# Editing a nanobody against RaiA

The target is ribosome-associated translation inhibitor RaiA, from Bacteroidota: MVIDFQSTNFKADRKLLDFISSKLAKLDHFHDRIVNATVYMKVDHVPDKNNKTLEIKINVADTQLFVTEHDRTFEAATDNALMALKNQLVKYKNRQVSS

The starting nanobody, numbered sequentially along its chain: EVQLVESGGGLVQAGGSLGLSCSASGLTVSNHATGWYRQAPGKQREFVARIYRNGGMSYADTVKGRFTISRDNAKNTVYLQMNSLKPEDTAVYYCSSEVRIDEYYWGQGTLVTVSS

Structure prediction before any mutation:
Amino acid sequence: MVIDFQSTNFKADRKLLDFISSKLAKLDHFHDRIVNATVYMKVDHVPDKNNKTLEIKINVADTQLFVTEHDRTFEAATDNALMALKNQLVKYKNRQVSS
Amino acid sequence: EVQLVESGGGLVQAGGSLGLSCSASGLTVSNHATGWYRQAPGKQREFVARIYRNGGMSYADTVKGRFTISRDNAKNTVYLQMNSLKPEDTAVYYCSSEVRIDEYYWGQGTLVTVSS
Repeated sequence: MVIDFQSTNFKADRKLLDFISSKLAKLDHFHDRIVNATVYMKVDHVPDKNNKTLEIKINVADTQLFVTEHDRTFEAATDNALMALKNQLVKYKNRQVSS
Repeated sequence: EVQLVESGGGLVQAGGSLGLSCSASGLTVSNHATGWYRQAPGKQREFVARIYRNGGMSYADTVKGRFTISRDNAKNTVYLQMNSLKPEDTAVYYCSSEVRIDEYYWGQGTLVTVSS
């Protein structure tokens, strides 16, 4: 799976990018119709620790699936986003089969 | 067809309390970060409070301990309980939901006036 990383107002380090890539690679093994992914990351201008926003967009054959998460770390947001994306992929796959 | 509709604004004396509601249609509030911003005349819109998908909450320093955000998923509604109100809390209060990164839906706003 090809992954594009976009970050706003901070510089994501390699360790973070490798973490996200490894998590998405596990999703790719579970669902073989994923074409590519884009990961958006920003640090919000809010006065607390829940200031990390992560959005994952995946292209699956003829549709796009999205999830946006907020958390204290990008790593936690990634884990939550992948749980939500797995659920969306199950729903998408069921629609493809139910003809 | 997404709508956020604020209610509960009005005139209240300093030290008083007021509860705001934000009813959503066309989106599910438990799936997004939803919260409150306010704008006083001649000032920039500022963050007040937000409740996240995971149930976490954030507050501006100026309202901590006085304001409480909450969410009722069955009613698809987010609330802002405002206590110990001050004249500087006078503003139009907007409900907002971030449905995609940097993409927000906004309500029309409800005016809160705190007189001293």

All structures and outcomes here are computed predictions, not measurements.

## The CDR2 and CDR3 loops

Do Glu98 to Pro, Asp102 to Gly and Tyr104 to Glu, all in CDR3, strengthen the nanobody's binding?

Prediction: No, binding gets far weaker, and no reliable complex emerges. In the starting design, Glu98 and Asp102 form salt bridges with target Lys42, which Tyr104 only grazes. Glu98 also hydrogen-bonds to target His70. Losing those acids may be costly, but no edit is isolated.

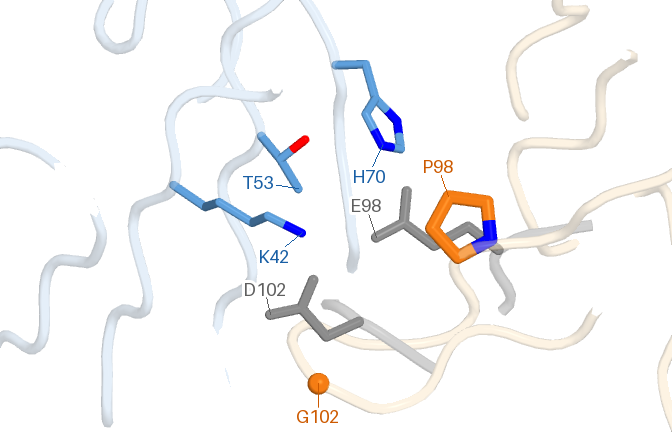
Glu98 to Pro and Asp102 to Gly near target Lys42 and His70, with old side chains gray, new ones orange and target residues blue. Each close-up shows one of several predicted models, with close polar atoms joined by dashes; the description keeps to bonds found in a majority of the models.

True or false: Tyr52 to Phe, in CDR2, would outperform the starting design.

Prediction: True. Dropping the hydroxyl removes a hydrogen bond to target Asn50's backbone, but the ring still rests against Asn50 and His70, and binder Met57 gains a backbone hydrogen bond to Asn50. Packing seems to matter more than the hydroxyl. This mutant becomes the template, the best design so far, on which further edits are made.

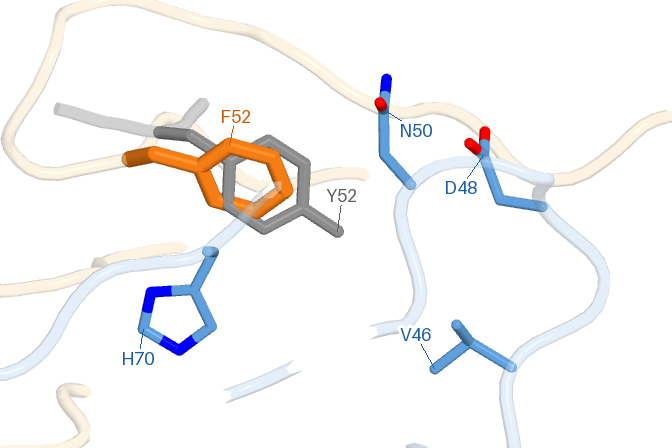
Tyr52 to Phe beside target Asn50 and His70.

Does combining Ala33 to Thr, Phe52 to Ser and Arg100 to Val gain or lose affinity?

Prediction: It loses a great deal, leaving no dependable pose. In the template, CDR1's Ala33 and Phe52 both touch target His70, while CDR3's Arg100 pairs with target Glu55 and leans on Phe66. Lost packing, lost charge or crowding could each contribute.

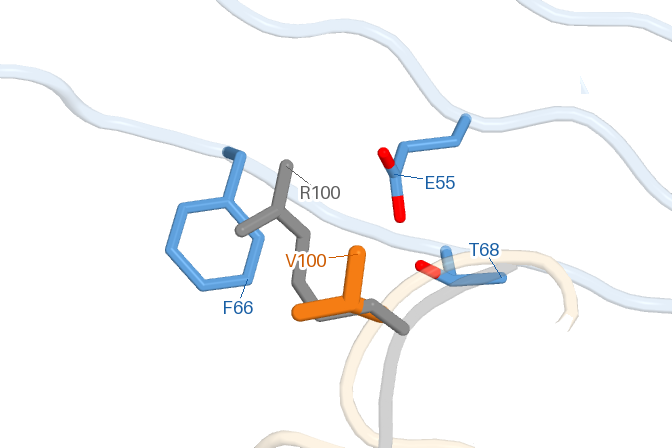
Arg100 to Val near target Glu55, Phe66 and Thr68.

Does Ile101 to Thr, in CDR3, strengthen binding?

Prediction: No, binding gets far weaker, with no credible placement. Ile101 lies across target Tyr40, Lys42, Thr53 and Glu55, and its backbone hydrogen-bonds to Glu55. Threonine is probably too small and polar to cover this strand surface.

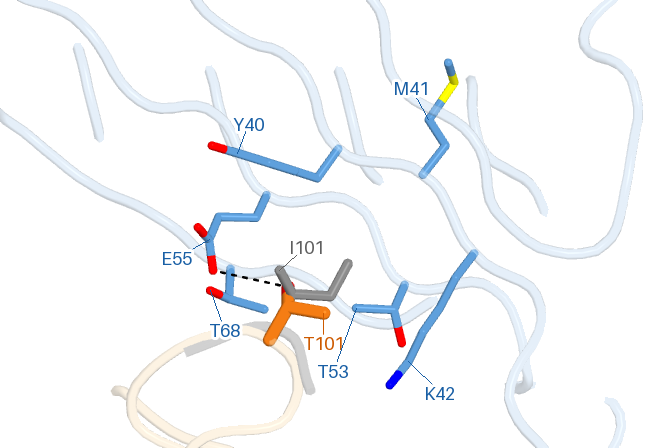
Ile101 to Thr among target Tyr40, Lys42, Thr53 and Glu55.

True or false: Ser58 to Met, in CDR2, would outperform the template.

Prediction: False, it would fall far behind, without a settled pose. Ser58 sits against Asp48 in a target loop, where a long, nonpolar side chain may not fit.

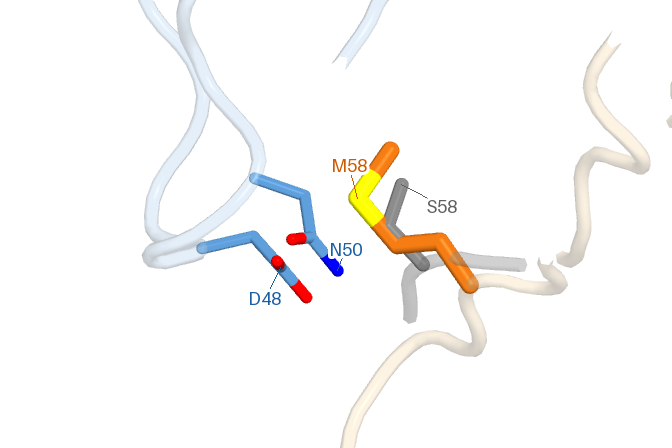
Ser58 to Met near target Asp48 and Asn50.

Does pairing Tyr59 to Lys with Asp102 to Asn gain or lose affinity?

Prediction: It gains affinity. CDR2 position 59 only brushes target Pro47 and Asp48, before and after. Asn102 stays against target Lys42, trading the salt bridge for a hydrogen bond, so an acid appears unnecessary there. Either edit could explain the gain, and both enter the template.

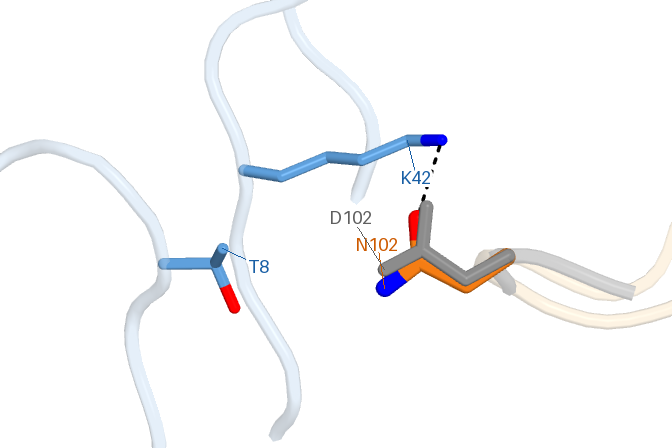
Asp102 to Asn near target Thr8 and Lys42.

Does reverting Phe52 to Tyr now strengthen binding?

Prediction: No, binding gets weaker. The hydrogen bond to target Asn50's backbone returns, and framework Phe47 gains contact with target Pro47. Perhaps that bond does not repay the cost of pulling a hydroxyl out of water.

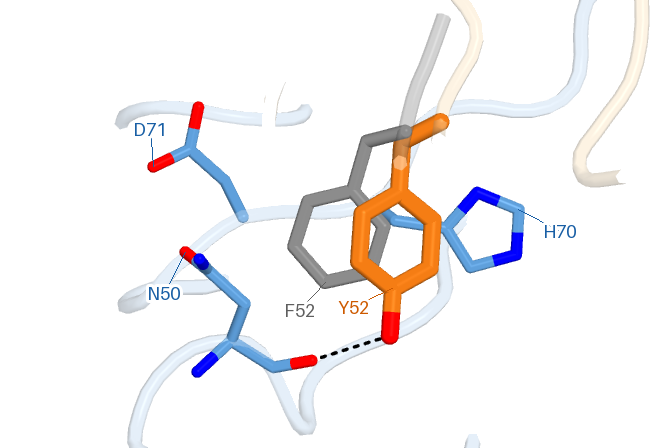
Phe52 to Tyr beside target Asn50, His70 and Asp71.

True or false: Phe52 to Met, Arg53 to Phe and Lys59 to Ser together would outperform the template.

Prediction: False, the mutant would do far worse, with no trustworthy complex. Phenylalanine cannot replace CDR2 Arg53's salt bridge to target Glu69. That is a plausible cause, though Phe52's packing and Lys59's glancing contacts are also at stake.

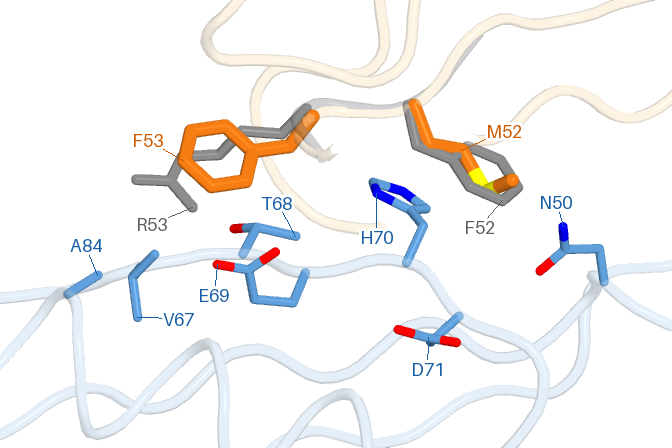
Arg53 to Phe and Phe52 to Met, laid onto the template's pose near target Asn50, Glu69 and His70.

Does Tyr104 to Gly gain or lose affinity?

Prediction: It loses affinity. In the current template, Tyr104 hydrogen-bonds to target Lys42, whereas glycine makes no lasting contact. Its flexibility may also loosen CDR3.

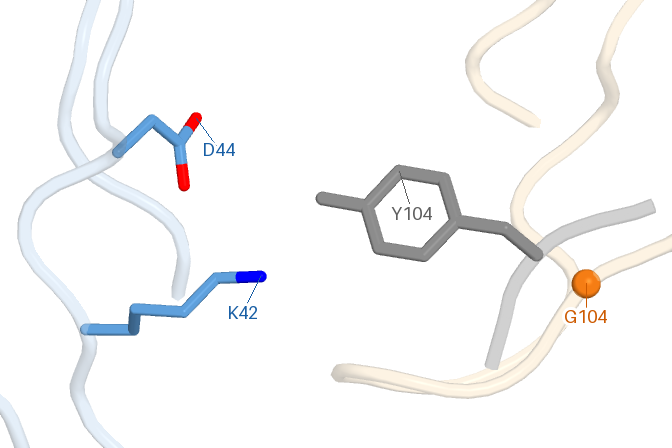
Tyr104 to Gly near target Lys42 and Asp44.

## Around target Glu69, His70 and Asp71

Does Phe52 to Ile strengthen binding?

Prediction: Yes, it strengthens binding. Isoleucine keeps the contacts with target Asn50 and His70 and adds Asp71. Binder Arg50, also in CDR2, now nestles against target Asp44 and Val46 and hydrogen-bonds to Asn50's backbone. The compact, branched side chain may let the loop seat more closely. Ile52 is carried forward.

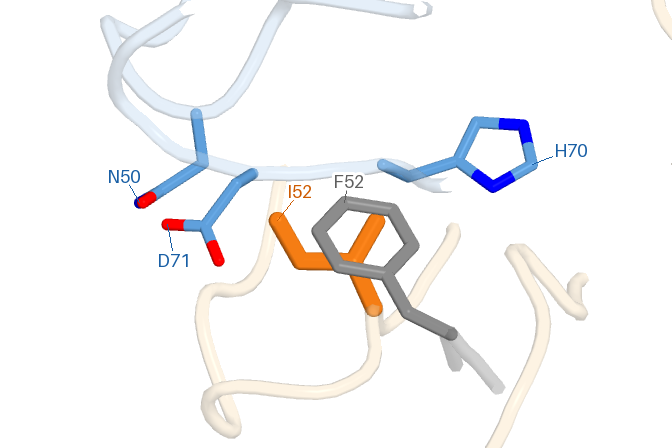
Phe52 to Ile beside target Asn50, His70 and Asp71.

True or false: Thr28 to Ile, Thr34 to Ile and Arg53 to Lys together would outperform the template.

Prediction: True. Lys53 preserves the salt bridge to target Glu69, though not arginine's packing. CDR1 positions 28 and 34 make no stable target contact before or after. Binder Val99 gains a backbone hydrogen bond to target Thr68, while Arg50 loses its packing against target Asp44. The credit cannot be divided, and all three edits join the template.

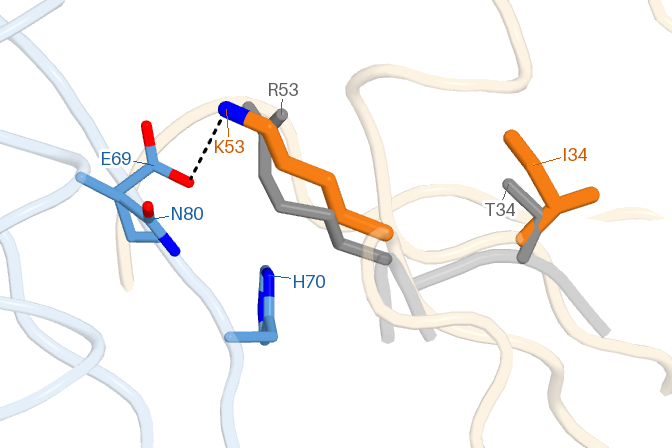
Arg53 to Lys and Thr34 to Ile, shown with target Glu69, His70 and Asn80.

Does Lys53 to Asn gain or lose affinity?

Prediction: It loses affinity. The salt bridge to target Glu69 becomes a neutral hydrogen bond, and binder Ser58 slips off target Val46. New hydrogen bonds from Ser58 to target Asp48 and Tyr104 to target Lys42 do not compensate, suggesting that positive charge matters at 53.

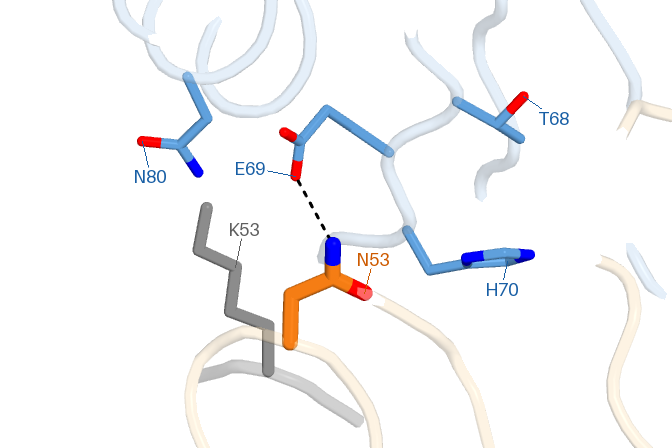
Lys53 to Asn near target Thr68, Glu69 and His70.

Does Asn54 to Arg, in CDR2, strengthen binding?

Prediction: No, binding gets weaker. Asn54 hydrogen-bonds to target Asn50 and Asp71. Arginine substitutes a salt bridge to Asp71, and binder Arg50 loses touch with target Val46. The short amide seems better suited to linking both partners.

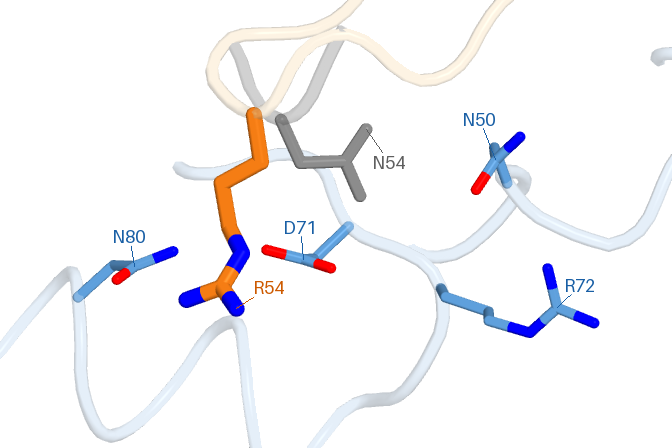
Asn54 to Arg near target Asn50, Asp71 and Arg72.

## The target's strands and the Asp44 to Asn50 loop

True or false: Ile101 to Leu would outperform the template.

Prediction: False, the two would roughly tie. Leucine keeps the contacts with target Tyr40, Lys42 and Glu55, including the backbone hydrogen bond. Contact with target Thr53 disappears, as does binder Val99's bond to target Thr68. Hydrophobic bulk seems more important than exact branching. The template keeps Ile101.

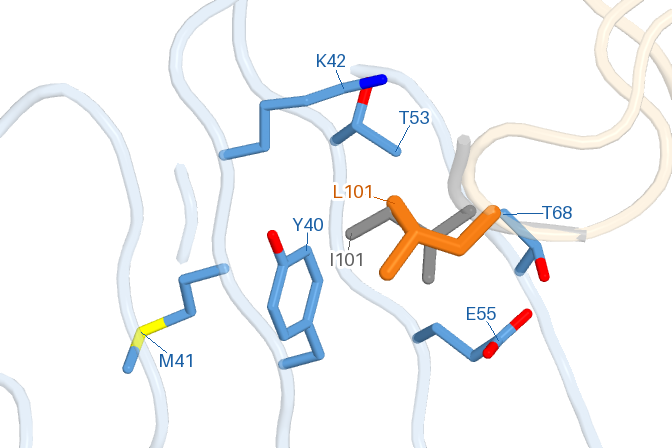
Ile101 to Leu among target Tyr40, Lys42, Thr53 and Glu55.

Does combining Arg50 to His, Ser58 to Ala and Lys59 to Ile gain or lose affinity?

Prediction: It loses heavily, and no convincing pose remains. In the template, Arg50 forms a salt bridge with target Asp44 and contacts Val46 and Asn50. Ser58 meets target Val46 and Asp48, while Lys59 skims Pro47. Shorter, mostly neutral histidine probably cannot do arginine's job, but the other edits may share the blame.

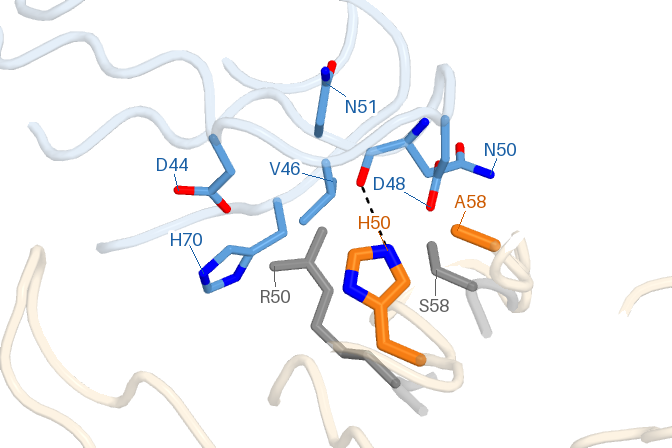
Arg50 to His and Ser58 to Ala near target Asp44, Val46, Asp48 and Asn50.

Do Arg50 to Lys and Arg100 to Lys together strengthen binding?

Prediction: No, binding gets far weaker. Lys50 forms salt bridges with target Asp44 and Asp48 and still bonds to Asn50's backbone. Binder Ser58 gains hydrogen bonds to Asp48 and Asn50, but both binder residues lose target Val46. Lys100 stays against target Phe66 without arginine's salt bridge to Glu55. Keeping the charges appears insufficient, though neither edit is tested alone.

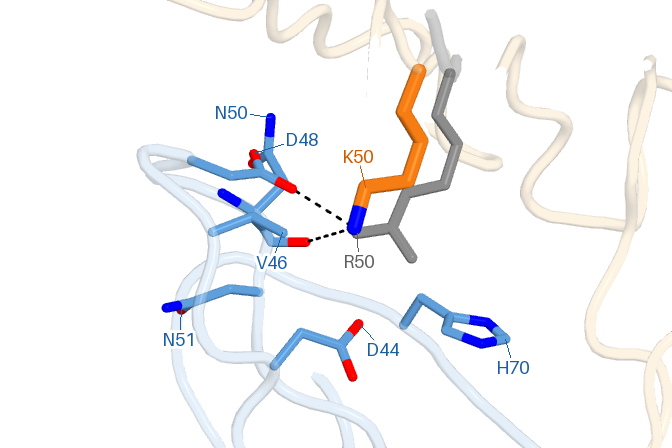
Arg50 to Lys near target Asp44, Val46, Asp48 and Asn50.

## What RaiA wants from a binder

The best design overall carries Ile28, Ile34, Ile52, Lys53, Lys59 and Asn102. It has a confidently modelled interface and is predicted to bind far better than the start: EVQLVESGGGLVQAGGSLGLSCSASGLIVSNHAIGWYRQAPGKQREFVARIIKNGGMSKADTVKGRFTISRDNAKNTVYLQMNSLKPEDTAVYYCSSEVRINEYYWGQGTLVTVSS

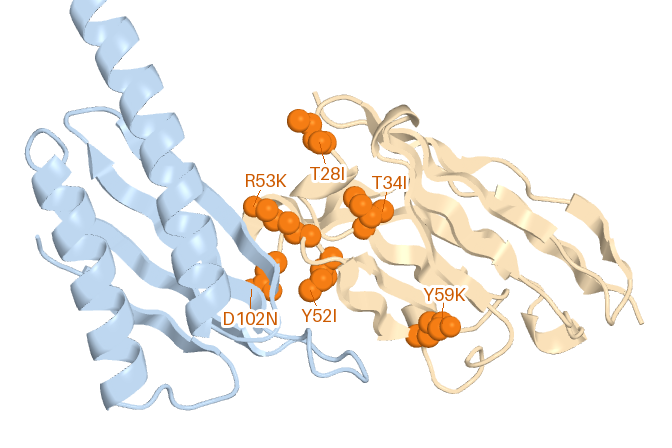
The final complex, with the target pale blue, the binder pale orange and side chains that differ from the start as orange spheres.

In CDR2, the predictions favor branched, hydrophobic Ile52 against target Asn50, His70 and Asp71, ahead of phenylalanine and then tyrosine. Around it, they favor a positive residue at 53 for target Glu69, a short amide at 54, and small Ser58 beside target Val46 and Asp48.

In CDR3, they favor isoleucine or leucine at 101 across the target's strands. Target Lys42 is met by binder Glu98 and Asn102, and Tyr104 is worth keeping. Arg50 and Arg100, facing target Asp44 and Glu55 respectively, are best retained too, although these arginines and Glu98 were only changed alongside other edits.

The predictions argue against threonine at 101, methionine at 58, asparagine at 53, arginine at 54, glycine at 104 and swapping both arginines for lysine. On this surface, an added hydrogen bond or salt bridge can accompany weaker predicted binding, so weigh each against the packing and contacts it displaces.